# Fitting an antibody to a helical face of DUF3368

This site on DUF3368 poses a problem of mixed chemistry. Leucines, valines and prolines lie among acidic and basic side chains, so an antibody has to cover greasy surface without leaving nearby charges stranded.

Target sequence: MIVSNTTPISNFLHLNRIDILQHMFKQIHIPPAVKHEIEVSFSDHGKWRQCLKDEFFIIHDVKYPLLVRQLLLQLHPGEAEALCLCMENNAKLCLLDDKDARNAAELNKIPVTGTLGILIQAKKKEIIESVTYFMDELKNRHHFWISKSMYKKVLIISGEN

Starting antibody Fv: VH: EVQLVQSGAEVKKPGESLKISCKGSGYTFTKYSIGWVRQMPGKGLEWMGIIDIKYNSPRYSPSFQGQVTISADKSISTAYLQWSSLKASDTAMYYCARYDPRIRAYDFWGQGTLVTVSS VL: DIVMTQSPDSLAVSLGERATINCKSSQSLYYSGYAVNYLAWYQQKPGQPPKLLIYWASIRYSGVPDRFSGSGSGTDFTLTISSLQAEDVAVYYCQQSLEEPQTFGQGTKVEIK

A model of the two together, with the target as the first chain:
């Protein structure tokens, strides 16, 4: 079971490259708060609506409200629900970009990757030719924060330095 | 320390435009929303709308839809409330307040901006 | 829209006595997803902006004195000031954030008797 927060999905919608997620994963489960957050910007987006219809994105309710309530003390609703889904279902992987959410996942022994990790793996699998192109698009046009040290690290790992 | 500092009081005539500001400091601006609340002289609190800072997505009470514009500039941690054409009935105190999406409450408030519109 | 109705409109209470303010919503404020009620209480002292007292119907915000407590669920909520102090003279508002437009009660003015 693969669970995602909002930012990884929104990033690939902005890039117009949801196909990268479709090549990497068979299905992605999202809690109701994540669906709501995506739809702030993408409710009428054709690819988003098609992926819902095709069940590439599956809306998965959270079973333990009190656990979500506890996580809300530190995390935003989408993140809290995503982590709760992961714990309830022993998720194989959680897609998270926010530093606090990634730290909470690690403390709870939830395997994590983010937008940049997905791009690195997509290049390794020859789904894309360059990570640099997508990082620059996200950073410059879609306001995705990438630290200078992380940018350099990704270039080294992907062999684009 | 979390602070919301609003622009100063305004005295305007009907038909004039106005843009008032709300500057946040002491916290990560993009992790919260900014709501706007009207209080007419001697009256209660009225929710005008809210802006999700991260997504730059304003939403309005039906009573204020088309009457005002809510916007933000993330680069200077500032939200705005704007009228294209003021009316005398716009005379009120206007508060901005920080909305915490984790608890869905307004935990910090600006000092208010008094807007007086008289013919 | 969810209508928030407070009672009474005004209240006079002797120093050190209990003040009780009721708030009723036109529909349930309970959100089963997190098992919370999206009801907040605010205090507005004369000439000041509102200040958050209570969120989730019953949770005291940081720095709020213990004499303030919130209770209730669904459609019926109560703010209690267990021992009224001089500095508690204010207008108190309940507010729902379950649905947009978010709405406030009309306010309850608390005075010293």
């Amino acid at each position: 079971m693969i669970v995602s927060n909002t930012t990884p999905i929104s990033n690939f919608l902005h890039l117009n490259r949801i196909d990268i997620l479709q090549h990497m994963f068979k299905q992605i489960h999202i809690p109701p708060a994540v669906k709501h957050e995506i739809e702030v910007s993408f409710s009428d987006h054709g690819k988003w609506r098609q992926c819902l219809k095709d069940e590439f994105f599956i809306i998965h309710d959270v079973k333990y409200p009190l656990l979500v309530r506890q996580l809300l003390l530190q995390l935003h609703p989408g993140e809290a629900e995503a982590l709760c889904l992961c714990m309830e279902n022993n998720a194989k992987l959680c897609l998270l970009d926010d530093k606090d959410a990634r730290n909470a996942a690690e403390l709870n022994k939830i395997p994590v990757t983010g937008t940049l990790g997905i791009l690195i793996q997509a290049k390794k699998k020859e789904i894309i030719e360059s990570v640099t192109y997508f990082m620059d698009e996200l950073k410059n046009r879609h306001h995705f924060w990438i630290s200078k040290s992380m940018y350099k690290k990704v270039l080294i790992i992907s062999g684009e330095n | 320390e979390v602070q919301l500092v609003q622009s100063g009081a305004e005295v305007k005539k009907p038909g004039e435009s106005l843009k008032i500001s709300c500057k946040g400091s002491g916290y990560t601006f993009t992790k919260y929303s900014i709501g706007w609340v009207r209080q007419m002289p001697g009256k209660g609190l009225e929710w005008m709308g809210i802006i999700d800072i991260k997504y730059n997505s304003p939403r309005y009470s039906p009573s204020f839809q088309g009457q005002v514009t809510i916007s933000a500039d993330k680069s200077i941690s500032t939200a705005y409330l704007q009228w294209s054409s003021l009316k005398a009935s716009d005379t009120a105190m206007y508060y901005c307040a920080r909305y915490d999406p984790r608890i869905r409450a307004y935990d910090f408030w600006g000092q208010g901006t008094l807007v007086t519109v008289s013919s | 829209d969810i209508v928030m109705t407070q009672s009474p409109d005004s209240l006079a209470v002797s120093l050190g006595e209990r003040a009780t303010i009721n708030c009723k919503s036109s529909q349930s404020l309970y959100y089963s997803g997190y098992a919370v009620n999206y009801l907040a209480w605010y205090q507005q002292k004369p000439g000041q902006p509102p200040k958050l007292l209570i969120y989730w119907a019953s949770i005291r915000y940081s720095g709020v004195p213990d004499r303030f407590s919130g209770s209730g669920s669904g459609t019926d909520f109560t703010l209690t000031i267990s021992s009224l102090q001089a500095e508690d003279v204010a207008v108190y508002y309940c507010q729902q954030s379950l649905e947009e437009p978010q709405t406030f009660g009309q306010g309850t003015k608390v005075e010293i008797k």

The structures and outcomes here came from a structural model, so they are plausible predictions that no experiment has checked. Residues are numbered sequentially along each chain. Antibody positions are marked heavy or light, and each trial was compared with the parent sequence, the best design up to that point.

## Light CDR1 and the edge of heavy CDR2

The first trial was light Y34H. The tyrosine rested against target Val68, Leu72 and Glu81 and hydrogen-bonded to that glutamate. The swap scored above the start, and the histidine design became the parent sequence. The smaller ring kept the hydrogen bond and both hydrophobic neighbours, though it no longer lay against Glu81, and light Ala35 settled onto target Pro65. A compact polar ring may have let the loop sit closer.

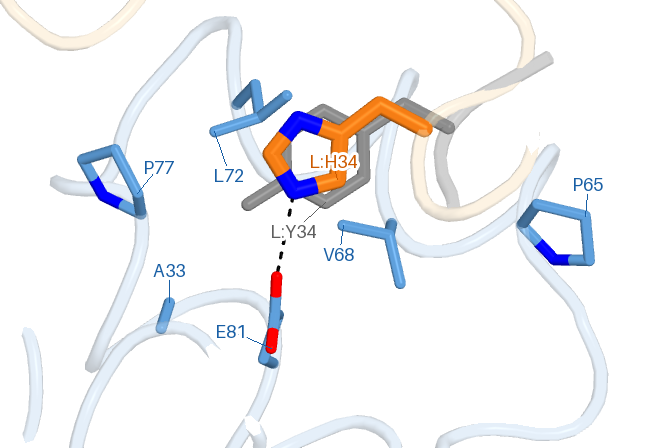
Light Y34H near target Val68, Leu72 and Glu81, with the old side chain gray, the new one orange and target residues blue. The close-ups each come from a single predicted structure, whose polar contacts are dashed; a bond that most other predictions lack is treated as absent in the text.

Heavy S57N lengthened a serine that only grazed target Val40 and Ser41. It scored about level with the parent sequence and was not kept. The asparagine reached Val40, but heavy Arg102 lost its hydrogen bond to the backbone of target Leu73, so gain and loss may have cancelled.

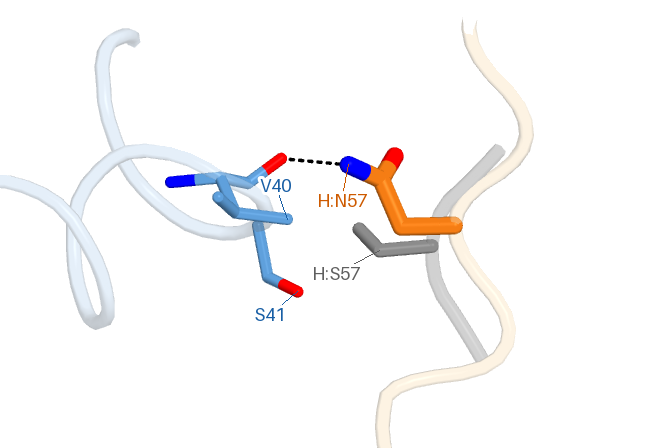
Heavy S57N beside target Val40 and Ser41.

Light G33S added a small hydroxyl side chain where glycine had skimmed target Pro65 and Val68. This made no real difference, and glycine stayed. The serine brushed those residues and Val62, apparently too short to engage anything firmly.

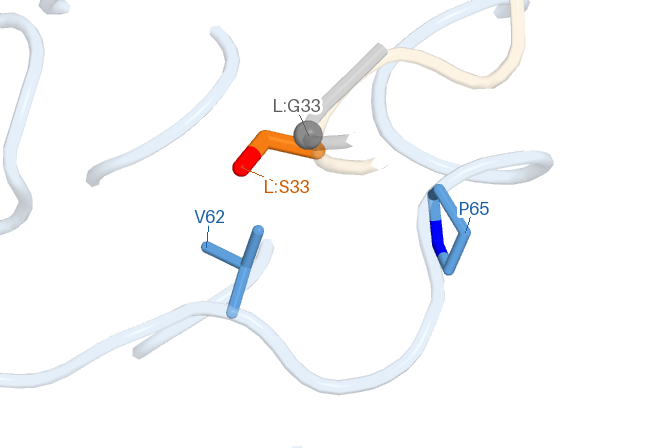
Light G33S with target Val62 and Pro65.

## Heavy CDR3 and CDR2

Heavy P101F and R102W put neighbouring aromatics into CDR3. The proline had lain against target His76 and Pro77, while the arginine contacted Leu75 and hydrogen-bonded to the Leu73 backbone. The pair scored far below the parent sequence, and the model could no longer place the antibody reliably. Added bulk, a looser loop or the loss of arginine's hydrogen-bonding tip could each have been responsible.

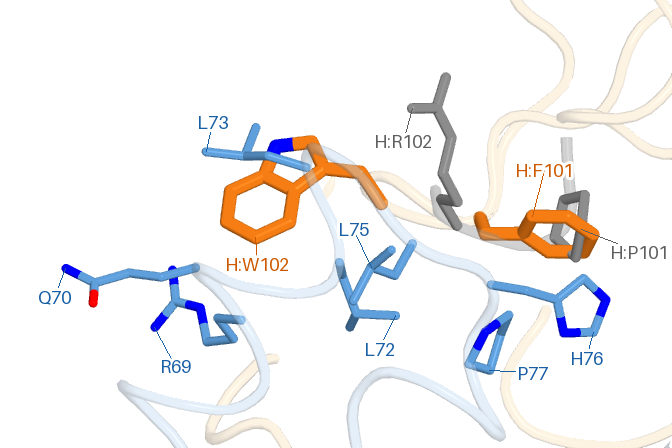
Heavy P101F and R102W near target Leu73, Leu75, His76 and Pro77.

In heavy R59G, the side chain removed had made only glancing contact with target Val40. The design scored below the parent sequence. Glycine made no lasting contact, while heavy Arg102 picked up target His76. These small changes do not explain the drop, though glycine might have loosened the framing of CDR2.

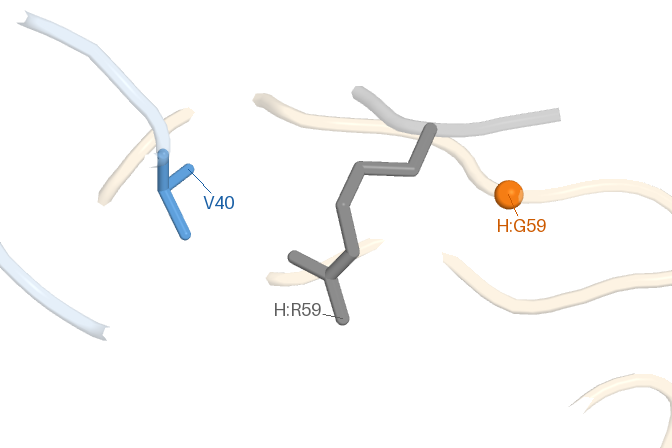
Heavy R59G beside target Val40.

## Light CDR1 and the acidic residues

Light G33D brought a negative charge to the glycine position at the fringe of target Pro65 and Val68. It scored about the same as the parent sequence, which was retained. The aspartate sat near target Glu81, a pairing of like charges that evidently cost little and offered nothing.

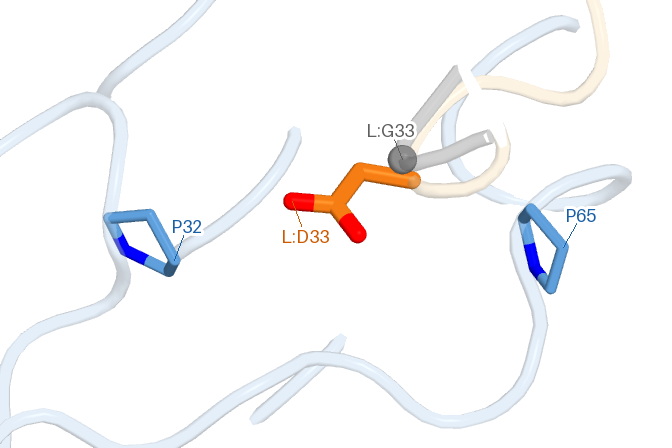
Light G33D with target Pro32 and Pro65.

Light G33R was then combined with light H34Y. Glycine had the same faint contacts, and the histidine lay on target Val68 and Leu72 while hydrogen-bonding to Glu81. Together the swaps scored above the parent sequence, and both were carried forward. The arginine stretched across target Pro32 and formed salt bridges with Asp61 and Glu81. The restored tyrosine kept the hydrogen bond and again leaned on Glu81, while light Ala35 left Pro65. A long, positive side chain probably suited this spot because it could reach carboxylates that glycine and serine could not.

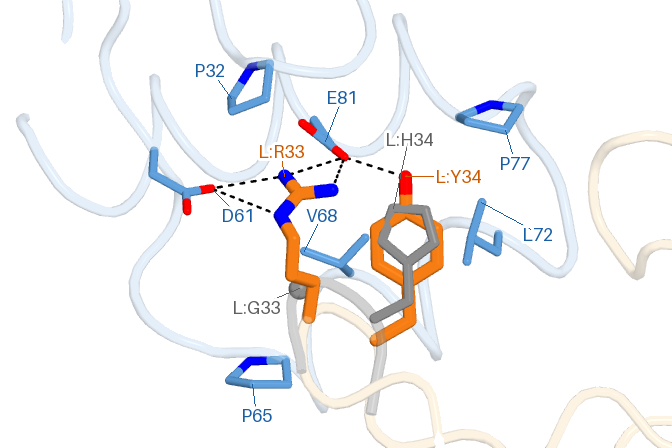
Light G33R and H34Y among target Pro32, Asp61, Val68, Leu72 and Glu81.

## Across both chains

Heavy K31S and light Y34V shortened residues on separate loops. The lysine had formed salt bridges with target Asp98 and Asp100 and met His76 through packing and a backbone hydrogen bond. The tyrosine had covered target Val68 and Leu72 and bonded to Glu81. This design fell far below the parent sequence, with no dependable binding arrangement. Both swaps removed partners for target carboxylates, a likely cause, but their shares could not be separated.

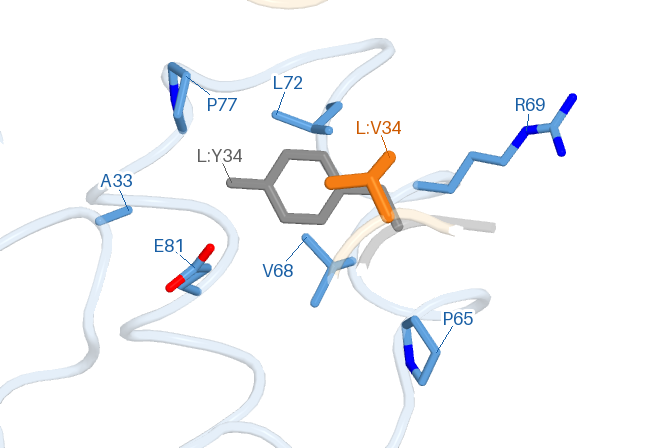
Light Y34V near target Val68, Leu72 and Glu81.

Another trial paired heavy Y55N with light Y34A. The heavy tyrosine had rested on target Val40 and hydrogen-bonded to Glu37, and the light one occupied its place at Val68, Leu72 and Glu81. The result scored far below the parent sequence. Asparagine merely brushed target Glu37 and Ser41, and alanine held only Val68. Light Tyr31 found a hydrogen bond to Glu81 and heavy Pro101 gained Pro77, but the light Arg33 bridge to Glu81 and the heavy Arg102 bond to Leu73 disappeared. The small replacements seemingly could not match rings that supplied both broad surface and a hydroxyl.

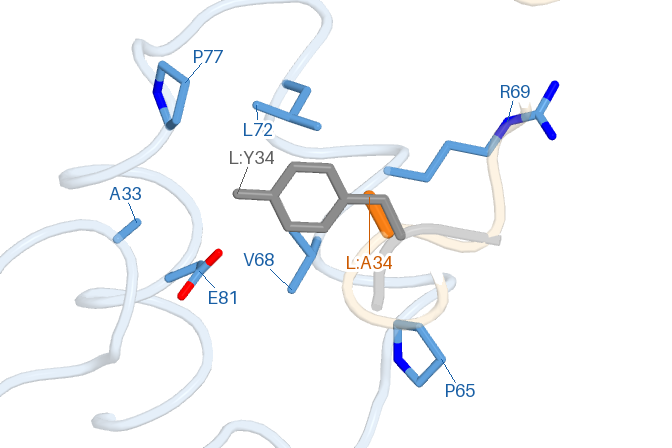
Light Y34A near target Val68, Leu72 and Glu81.

Heavy P101L and light R33Q replaced the proline on target His76 and the arginine spanning Pro32, Asp61 and Glu81. They scored below the parent sequence. Leucine only skimmed target Pro77, and glutamine only Pro65. Neutral glutamine cannot form salt bridges, which may have mattered, although the His76 packing was lost at the same time.

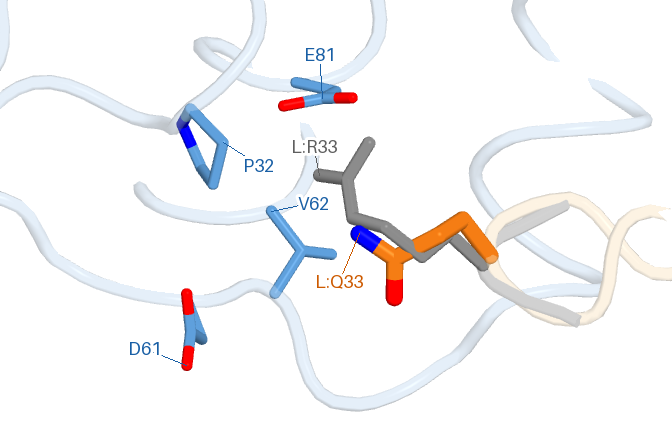
Light R33Q with target Pro32, Asp61 and Glu81.

## The light-chain loops and their neighbours

Light R33V changed that arginine alone, with its contacts to target Pro32, Asp61 and Glu81. Valine scored far below the parent sequence, and the predicted placement became uncertain. Lost charge pairing probably contributed. Since designs with glycine here had still docked, a branched hydrophobic group may also have fitted poorly.

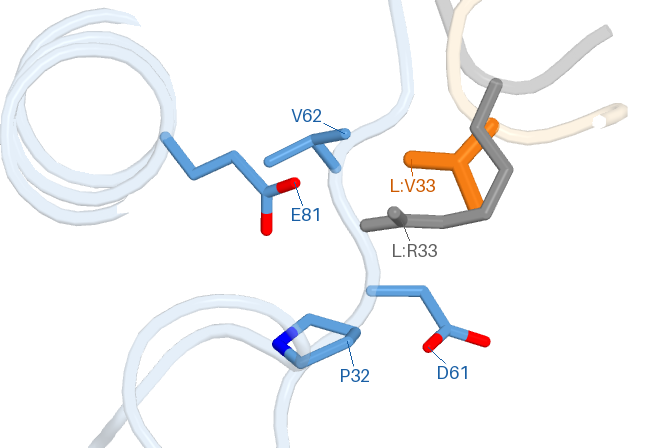
Light R33V with target Pro32, Asp61 and Glu81.

Light R33L removed the same salt bridges and Pro32 contact, alongside light Y61F at a tyrosine with no consistent target contact. The combination also scored far below the parent sequence and gave no trustworthy complex. By analogy with valine, leucine was the likelier cause, though the phenylalanine was never tested alone.

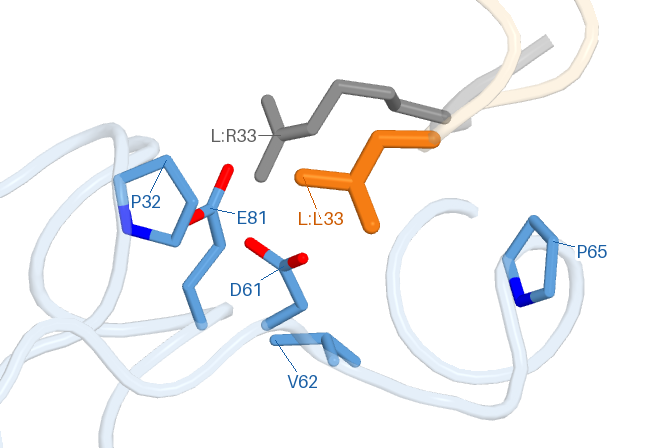
Light R33L with target Pro32, Asp61 and Glu81.

Light Y34H returned, now with light W56G. The tyrosine sat at target Val68, Leu72 and Glu81, and the CDR2 tryptophan covered Arg69, Leu72 and Leu73. This variant landed far below the parent sequence. Histidine made the same contacts as in the first trial, but glycine left the tryptophan's patch bare. Heavy Pro101 gained target Pro77 and light Ala35 gained Pro65, while the heavy Arg102 bond to Leu73 and the light Arg33 bridge to Glu81 broke. Losing the indole seemed the likelier cause, although histidine might have behaved differently next to arginine.

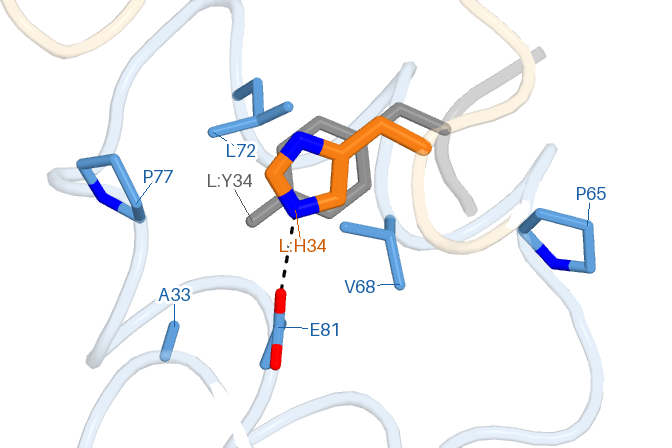
Light Y34H near target Val68, Leu72 and Glu81.

Heavy P101H and light Y34N introduced polar residues for the proline against target His76 and the tyrosine against Val68, Leu72 and Glu81. They scored far below the parent sequence, and the model settled on no convincing orientation. Either a less constrained heavy CDR3 or poorer coverage of the hydrophobic patch could have accounted for it.

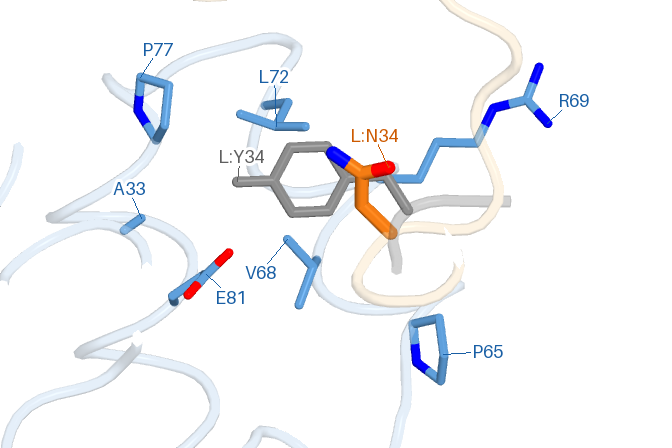
Light Y34N near target Val68, Leu72 and Glu81.

## What the site wants

The best design came from light G33R with H34Y. It scored far above the start, with moderate confidence in its predicted interface. Because light Tyr34 had been restored, it differed from the start only by light G33R, which isolated the arginine's benefit.

Final antibody Fv: VH: EVQLVQSGAEVKKPGESLKISCKGSGYTFTKYSIGWVRQMPGKGLEWMGIIDIKYNSPRYSPSFQGQVTISADKSISTAYLQWSSLKASDTAMYYCARYDPRIRAYDFWGQGTLVTVSS VL: DIVMTQSPDSLAVSLGERATINCKSSQSLYYSRYAVNYLAWYQQKPGQPPKLLIYWASIRYSGVPDRFSGSGSGTDFTLTISSLQAEDVAVYYCQQSLEEPQTFGQGTKVEIK

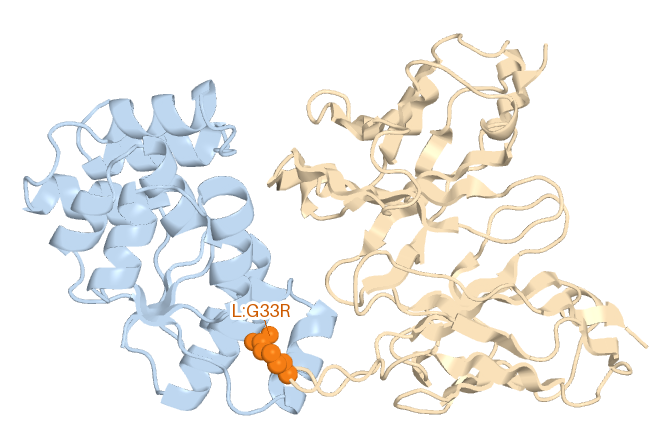
The final complex, with the target pale blue, the antibody pale orange and the side chain that differs from the start as orange spheres.

The predictions favor long, positive side chains facing the target's acids: light Arg33 for Asp61 and Glu81, and heavy Lys31 for Asp98 and Asp100. At light position 34 they favor a tyrosine or histidine ring that covers target Val68 and Leu72 while hydrogen-bonding to Glu81.

They also favor keeping light Trp56 over target Arg69, Leu72 and Leu73, heavy Tyr55 at Glu37 and Val40, and heavy Pro101 and Arg102 along Leu73 to His76. Like heavy Lys31, these were changed only in pairs, so their individual importance is less certain.

The modelled results argue against branched hydrophobic residues at light position 33, glycine at heavy position 59, paired bulky aromatics in heavy CDR3, and trading the interface's aromatic rings for small side chains.